# Editing a nanobody against nucleoid-associated protein AUK35_09865

The target is nucleoid-associated protein AUK35_09865 from Pseudomonadota: MNIAKMMQQAKKMQDNMKQMQAELANIEATGEAGGGLVKAVVTGHHQVRSIDIDPSLFTDDDKSLLEDLVAAAVNAGMQKIEETTKAKQKDMMSGMSLPPGFSL

The starting binder is this nanobody, numbered sequentially along its chain: QVQLVESGGALVQPGGSLRLSCAASGFKGRSYIDSWYRQAPGKEREWVAAILSSSSYGSYEDSVKGRFTISRDDARNTVYLQMNSLKPEDTAVYYCARLRRPDGGLKVYWGQGTQVTVSS

Structure prediction before any mutation:
């Protein structure tokens, strides 16, 4: 294999990985806690996009419950997004024409 | 020790009504969330409704709003789900759940479920 061909293949793989990262950023998952009273939307880049808190939790005087529910909803969303992105990343990699022995 | 027991599941015709009960026993403390979930065959368990122990009204998943009502009888330590205008899509095993913070962490307790079938 000549050096020019190897560099071309490396560039192509780099471009494919950039495209995959861009597609993962569009993936969302929703974590829930408290029987749906708190919901958190998390992205494929592991950012919290939004938190929705049911109004009934604002009339309760248990601040610690609300704090725990928010944390639980976010953590549930993070777990779901990890599972979703892992499965999607595996699917996208299986559709790529990678030379034998490449692992990323 | 702690226990949640659902009852009231039955076969009903479309458009019918049904009331589910969830009797709680062995629980201590006053701050908790009671909820109903359901699981249709081949599908994941989904949230239906919830009511905070300090609230007199509940919150609902969009597809059941206006048709289902969650309520609580504190004297009997029982949570209800009144289901009206039932559809075949409501067919599922319905589970009662209670969320608590017994030792500074959240814990969810589940009942065994009660079957609701809406014939098509």
């Amino acid at each position: 294999m000549n050096i020019a061909k190897m560099m071309q293949q490396a560039k192509k793989m780099q471009d494919n990985m950039k495209q995959m990262q861009a597609e993962l950023a569009n993936i969302e998952a929703t974590g829930e806690a408290g029987g749906g009273l708190v919901k958190a939307v998390v992205t494929g880049h592991h950012q919290v996009r939004s938190i929705d808190i049911d109004p009934s939790l604002f009339t309760d005087d248990d601040k610690s419950l609300l704090e725990d529910l928010v944390a639980a909803a976010v953590n549930a969303g993070m777990q779901k997004i990890e599972e979703t992105t892992k499965a999607k990343q595996k699917d996208m990699m299986s559709g790529m024409s990678l030379p034998p022995g490449f692992s990323l | 020790q702690v226990q949640l027991v659902e009852s009231g599941g039955a076969l009903v015709q479309p458009g019918g009504s049904l009331r589910l009960s969830c009797a709680a026993s062995g629980f201590k403390g006053r701050s908790y969330i009671d909820s109903w979930y359901r699981q249709a065959p081949g599908k994941e368990r989904e949230w239906v409704a919830a009511i905070l122990s300090s609230s007199s009204y509940g919150s609902y998943e969009d597809s059941v709003k206006g048709r289902f009502t969650i309520s609580r009888d504190d004297a009997r330590n029982t949570v209800y789900l009144q289901m009206n205008s039932l559809k075949p899509e409501d067919t599922a095993v319905y589970y009662c759940a209670r969320l608590r913070r017994p030792d500074g962490g959240l814990k969810v307790y589940w009942g065994q479920g009660t079957q609701v079938t809406v014939s098509s």

All structures and effects on binding described here are computed rather than measured.

1. The edit I33V shortens the binder's Ile33 in CDR1, whose partners are unknown because the starting design has no reliable placement on the target. Is predicted binding diminished? Yes, diminished, so the starting design remains the current lead. The variant cannot be placed either, which leaves the cost of the missing methyl group unexplained.

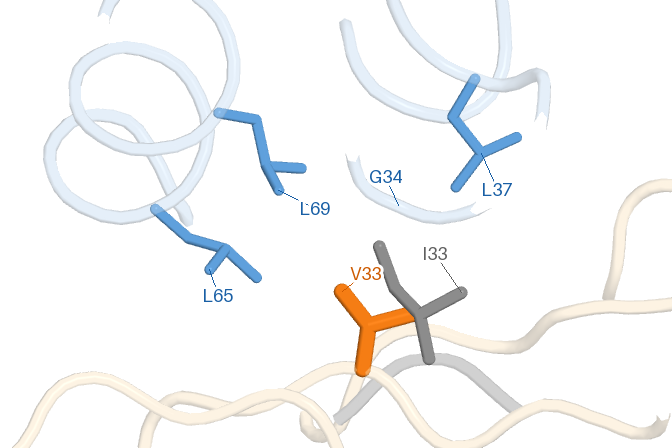
I33V is shown with target Gly34, Leu37, Leu65 and Leu69, with the old side chain gray, the new one orange and target residues blue. Dashes in these pictures mark polar contacts in a single prediction; the text counts only contacts that most of the models share.

2. In CDR3, R101K+G104E exchanges one positive side chain for another and replaces a glycine with an acid, at sites with no known partners. Is the variant predicted to bind more tightly or more loosely? Neither; it roughly matches the current lead and is not kept. Both edits may be tolerated, or their effects may cancel.

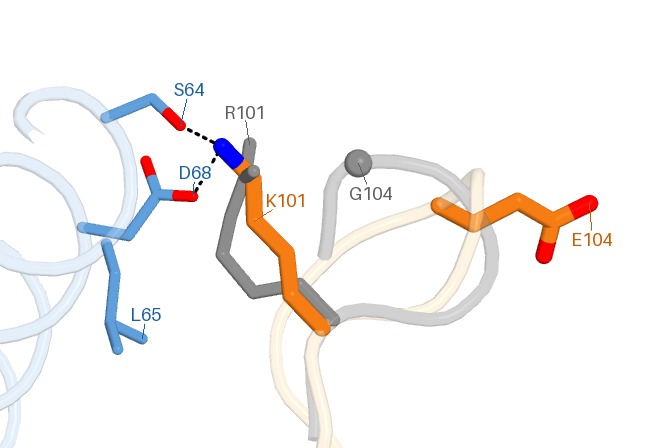
R101K+G104E is shown with target Ser64, Leu65 and Asp68.

3. Is the interaction likely to be reinforced by L106F, which puts an aromatic ring in place of a CDR3 leucine? No, it is predicted to be undermined, and the binder keeps Leu106. The ring may be too bulky, but without a dependable pose that is only a guess.

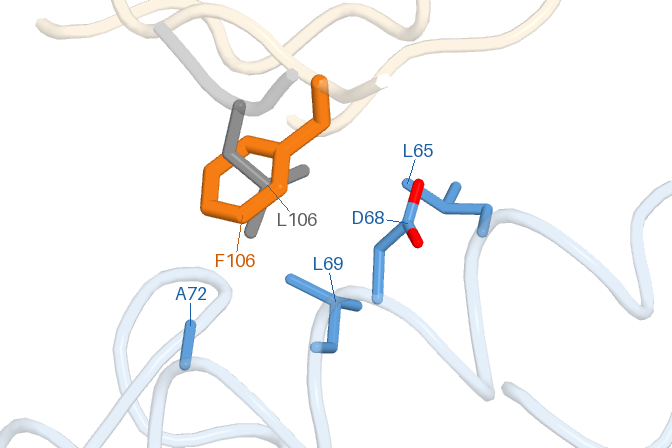
L106F is shown with target Leu65, Asp68, Leu69 and Ala72.

4. A50V+R101N enlarges a small CDR2 residue and removes a positive charge from CDR3. Does it make the modelled association less stable? Yes, less stable, and both edits are dropped. No contacts can be assigned before or after, and this step cannot separate the two effects.

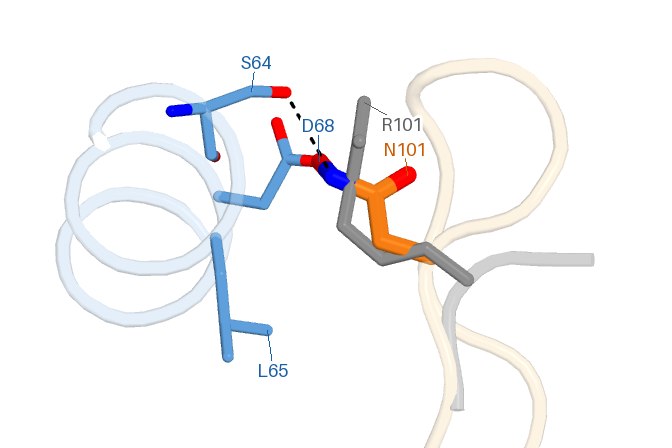
R101N is shown with target Ser64, Leu65 and Asp68.

5. Within CDR1, S31T+I33Q adds a methyl group at one site and trades a hydrocarbon side chain for an amide at the other. Is the binder expected to be stickier? No, less sticky, so the current lead stands. Position 33 may prefer a hydrophobic residue, although the pose is still uncertain and either edit could be responsible.

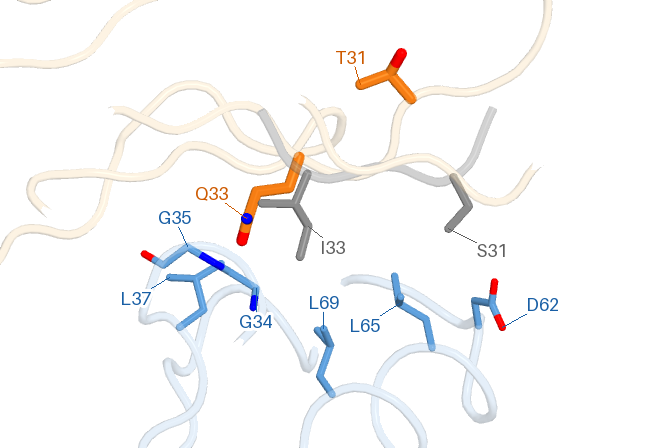
S31T+I33Q is shown with target Gly34, Gly35, Leu37, Asp62, Leu65 and Leu69.

6. S59D+L106D puts acids in place of a CDR2 serine and a CDR3 leucine, neither with established partners. Is computed binding diminished? Yes, diminished, and the pair is discarded. Burying a charge where leucine sat could be costly, but the complex is too poorly defined to show whether that happens.

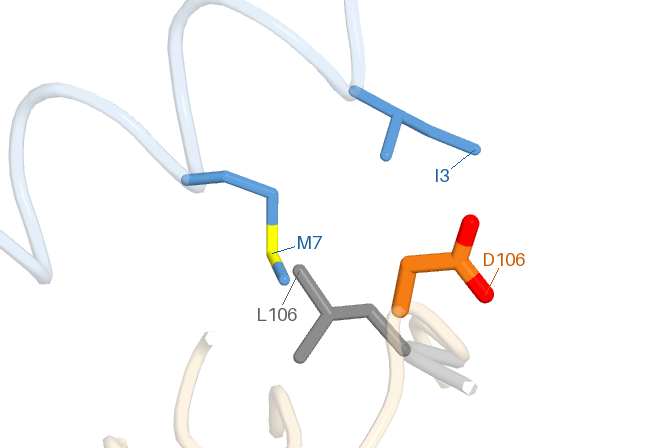
L106D is shown with target Ile3 and Met7, with the old binder superimposed on the new pose.

7. L99E turns the binder's Leu99, a CDR3 residue with no assignable contacts, into glutamate. Is this a tighter or a looser binder? It is predicted to be far tighter, and it becomes the current lead. The nanobody now takes up a defined position, with its Glu99 hydrogen-bonded to the backbone of target Gly34. Glycine leaves its backbone accessible, and a carboxylate accepting a hydrogen bond there plausibly helps anchor the complex.

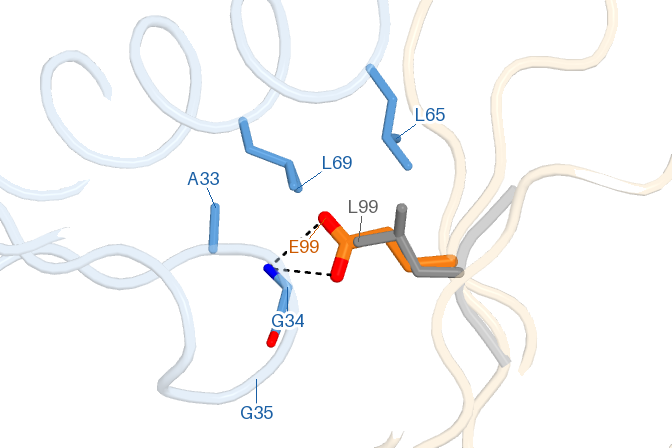
L99E is shown with target Ala33, Gly34, Gly35, Leu65 and Leu69.

8. The binder's Ile33 now rests against target Gly34, Leu37 and Leu69. Is the interaction likely to be reinforced by I33L? No, the prediction is that it is undermined, and isoleucine stays. Leucine keeps target Gly34 and Leu37 but loses Leu69, while binder Leu52 and Ser54 switch from target Asp60 to Asp62. Moving the side chain's branch point seems to alter how CDR2 is seated as well.

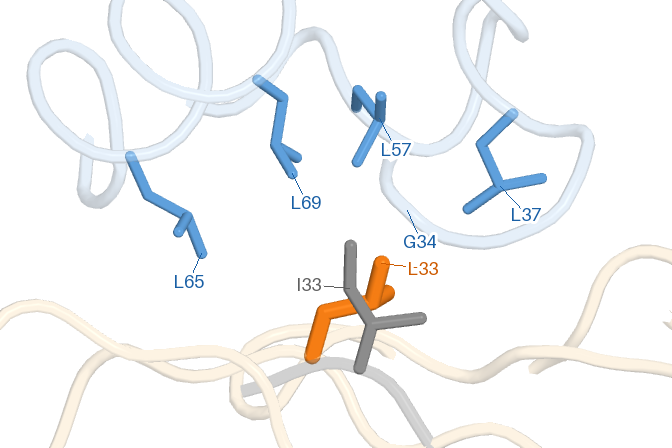
I33L is shown with target Gly34, Leu37, Leu57, Leu65 and Leu69.

9. I33V trims the same isoleucine, this time with Glu99 present in the binder. Does the association become less stable? No, predicted stability is about the same, and the current lead is retained. Valine also keeps target Gly34 and Leu37 and loses Leu69, so that loss alone cannot explain leucine's result. The beta-branched shape shared by valine and isoleucine may suit this pose, though step 1 shows that tolerance of valine depends on the surrounding sequence.

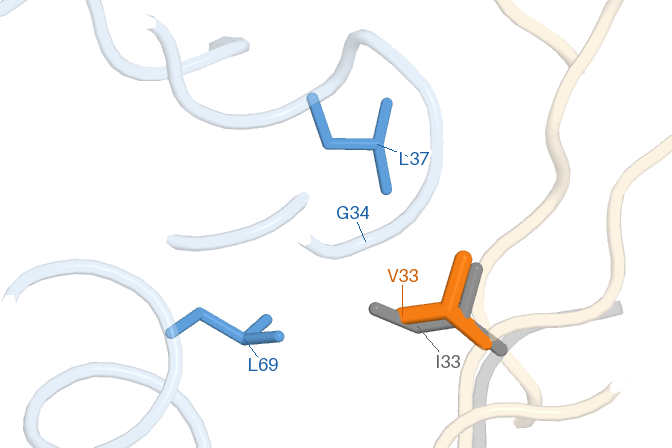
I33V is shown with target Gly34, Leu37 and Leu69.

10. E99Q neutralizes the binder glutamate that bonds to the backbone of target Gly34. Does it make the binder stickier? No, it is modelled as less sticky, and glutamate stays. Glutamine still makes the backbone hydrogen bond, but binder Arg101 no longer presses against target Asp68. Since the two side chains are similar in shape, the charge probably matters, perhaps by strengthening the bond or by organizing CDR3.

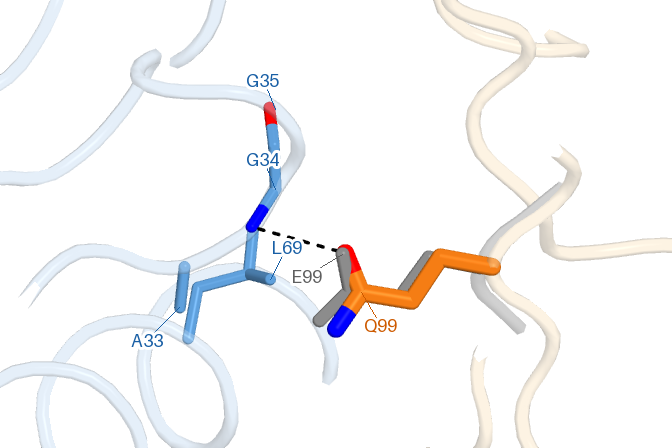
E99Q is shown with target Ala33, Gly34, Gly35 and Leu69.

11. In CDR2, the binder's Leu52 lies against target Leu57 and Asp60. Is binding diminished in the L52Y variant? No; predicted binding is enhanced, and L52Y joins L99E in the current lead. Tyrosine contacts target Leu57 and Leu65, and binder Glu99 now reaches target Leu69, although binder Ser54 loses its hydrogen bond to target Asp60. The broad ring probably covers the target's leucines well enough to outweigh that loss.

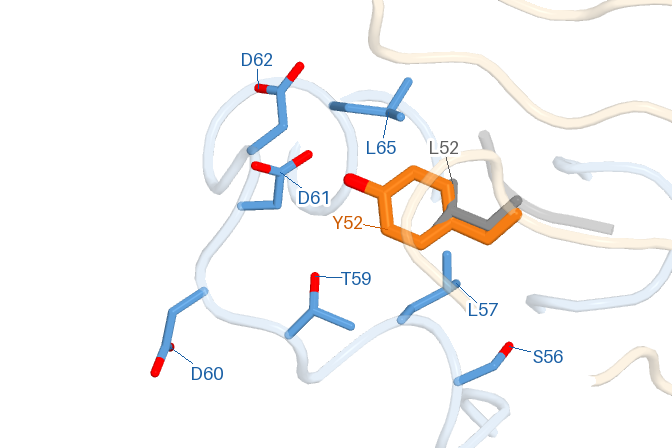
L52Y is shown with target Ser56, Leu57, Thr59, Asp60, Asp61, Asp62 and Leu65.

12. The binder's Lys28, in CDR1, has no lasting contact with the target. Is the K28T variant tighter or looser? Neither; its computed affinity is close to that of the current lead, and the edit is left behind. Threonine finds no consistent partner either, suggesting that this position contributes little to the interface.

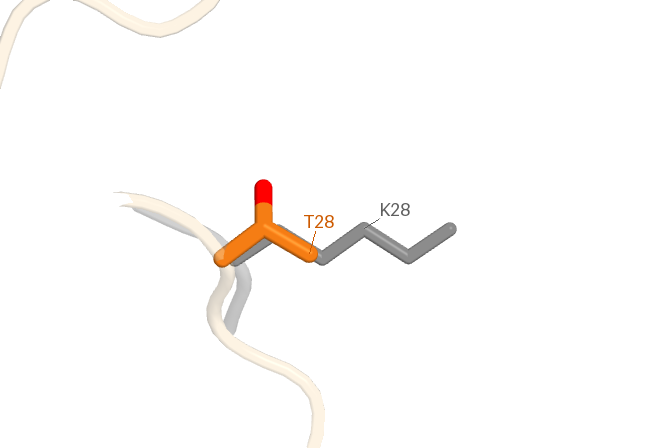
K28T is shown with no target residue near enough to draw.

13. Binder Ser54 in CDR2 touches and hydrogen-bonds to target Asp61, while binder Glu99 engages target Gly34 and Leu69. Is S54K+E99L likely to reinforce the interaction? No, it is expected to undermine it, and neither edit is kept. Lysine forms a salt bridge with target Asp61, and leucine keeps target Leu69 but cannot make the backbone bond. Binder Arg101 gains a hydrogen bond to the backbone of target Ser64, while binder Ser31 and Ile33 lose their packing against target Asp62 and Leu69, respectively. The lost anchor may outweigh the gains, but the paired edits leave that open.

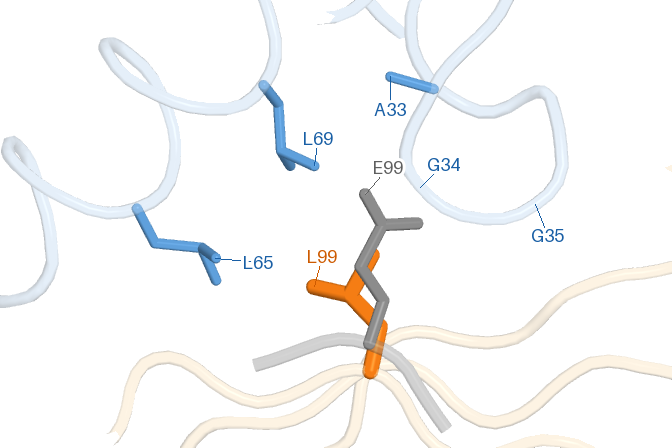
E99L is shown with target Ala33, Gly34, Gly35, Leu65 and Leu69.

14. The binder's Arg101 lies along target Ser64, Leu65 and Asp68, all in a helix, and forms a salt bridge with that aspartate. Does R101N make the association less stable? No, modelled stability is about the same, and arginine stays. Asparagine hydrogen-bonds to target Ser64, including its backbone, and to Asp68, while touching Leu65 and Asp68. These bonds may compensate for the salt bridge, even though binder Glu99 loses contact with target Leu69. This casts suspicion on A50V in step 4, although the background there differs.

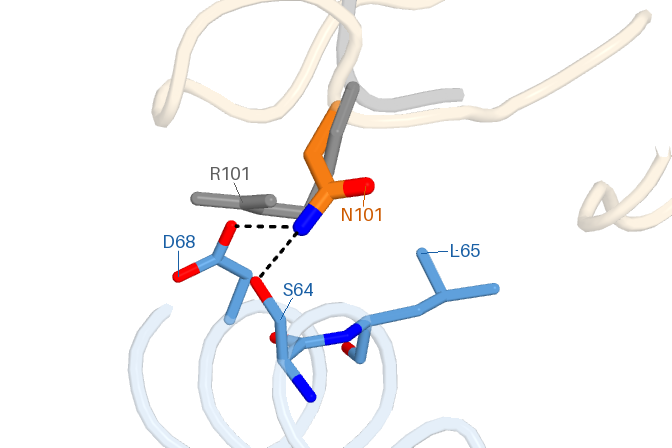
R101N is shown with target Ser64, Leu65 and Asp68.

15. R101Q replaces the same helix-facing arginine with a longer amide. Does it make the binder stickier? No, it is predicted to be about equally sticky and is not adopted. Glutamine makes the contacts seen for asparagine and also bonds to the backbone of target Leu65. Binder Ile33 reaches target Leu57, and binder Ser54 bonds to target Thr59 and touches Asp60. Added contacts need not bring a gain; here they may simply offset the lost charge pair.

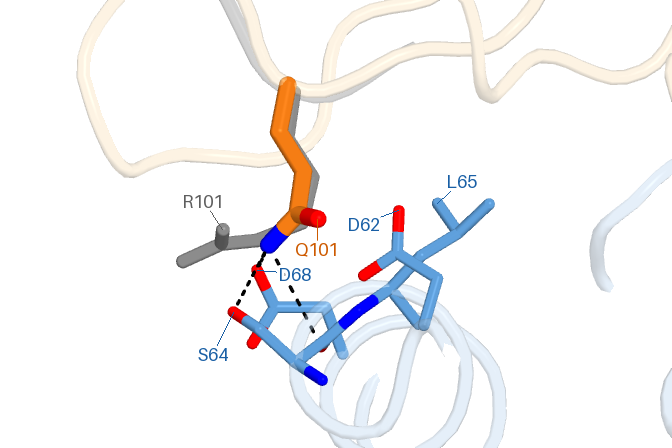
R101Q is shown with target Asp62, Ser64, Leu65 and Asp68.

16. R101Y puts an aromatic ring where arginine pairs with target Asp68. Is predicted binding diminished? Yes, greatly diminished, and the current lead stands. Tyrosine lies against target Leu65, Asp68 and Leu69 with neither a salt bridge nor replacement hydrogen bonds. Binder Tyr37 also loses target Gly35, and binder Glu99 loses target Leu69. The rigid ring probably covers the acid without satisfying it and disturbs nearby packing.

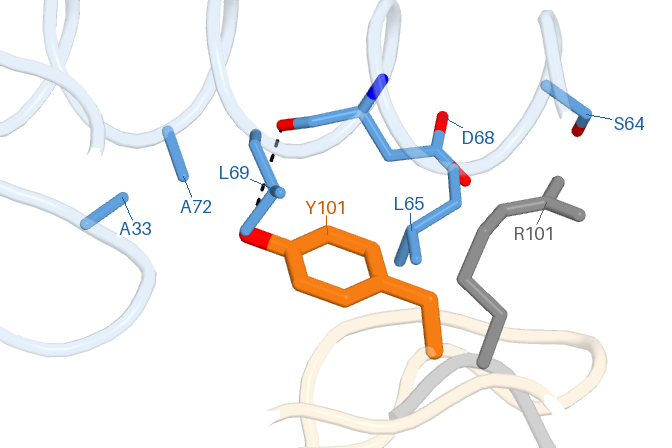
R101Y is shown with target Ala33, Ser64, Leu65, Asp68, Leu69 and Ala72.

17. E99L alone restores the original leucine where glutamate bonds to target Gly34 and touches Leu69. Is the variant tighter or looser? Looser, by prediction, so the binder keeps Glu99. Leucine preserves the contact with target Leu69, and only the backbone hydrogen bond disappears. This edit could therefore account for step 13 without S54K. Taken with the glutamine result, it suggests that the site favors a charged hydrogen-bond acceptor.

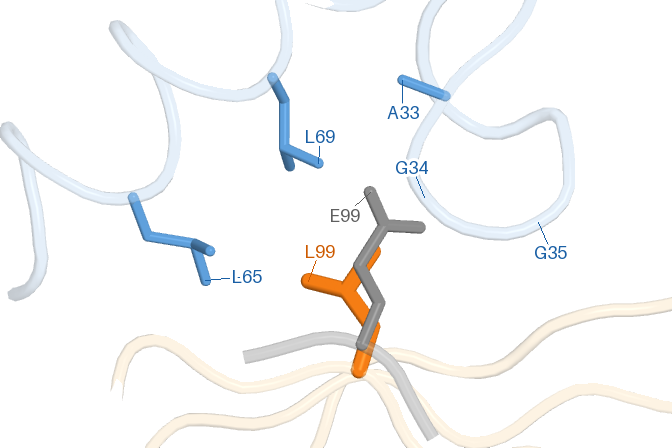
E99L is shown with target Ala33, Gly34, Gly35, Leu65 and Leu69.

18. Binder Ser35 in CDR1 only grazes target Gly34 and Gly35, and binder Arg100 in CDR3 has no persistent partner on the target. Is S35T+R100G likely to reinforce the interaction? Yes, it is predicted to, and both edits enter the current lead. Threonine settles against target Gly35, which binder Tyr37 gives up, and the new glycine brushes target Leu65. Binder Ser31 and Ser54 gain hydrogen bonds to target Asp60 and Thr59, respectively, and binder Ile33 reaches target Leu57. The extra methyl may fill a gap, or glycine may let CDR3 relax, but neither edit can be credited separately.

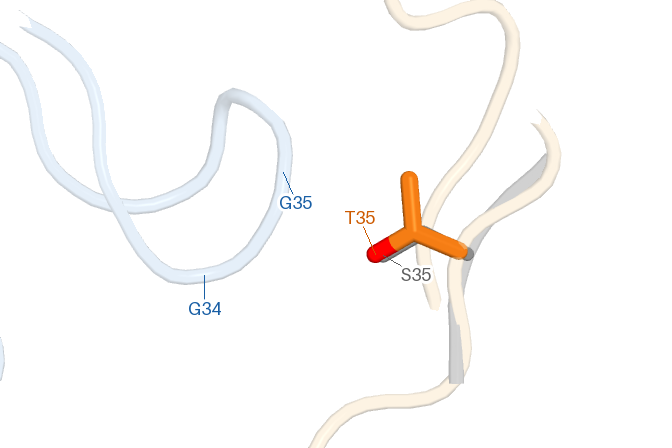
S35T is shown with target Gly34 and Gly35.

The best design overall carries S35T+L52Y+L99E+R100G and is predicted to bind far better than the start: QVQLVESGGALVQPGGSLRLSCAASGFKGRSYIDTWYRQAPGKEREWVAAIYSSSSYGSYEDSVKGRFTISRDDARNTVYLQMNSLKPEDTAVYYCAREGRPDGGLKVYWGQGTQVTVSS

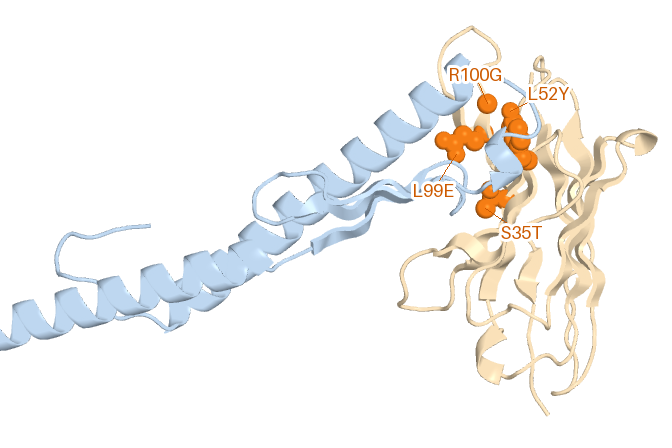
The final complex is shown with the target pale blue, the binder pale orange and the side chains that differ from the start as orange spheres.

What, then, does this target want from a binder? Within an interface modelled with moderate confidence, the predictions favor engaging both its glycine-rich loop and the nearby leucines. The clearest preference is for glutamate at binder position 99, bonded to the backbone of target Gly34. They also favor a beta-branched hydrophobic residue at binder position 33, where isoleucine meets target Gly34, Leu37, Leu57 and Leu69. Tyrosine suits position 52, covering target Leu57 and Leu65 and, in the final design, bonding to Asp60. Binder position 101 calls for a polar partner to target Asp68, with arginine, asparagine and glutamine serving about equally, and binder Thr35 and Gly100 are favored as a pair.

Around these positions, binder Trp47 lies on target Gly35 and Gly36, binder Ala50 on target Leu37, and binder Leu106 on target Asp68 and Leu69. Binder Ser31, Ser54, Tyr57 and Ser59 supply hydrogen bonds along the target's acidic stretch from Asp54 to Asp62, though their individual contributions are untested.

The predictions argue against leucine or glutamine at binder position 99, leucine at 33 and especially tyrosine at 101. They also discourage phenylalanine at 106, although that evidence comes only from the starting design, whose pose is uncertain.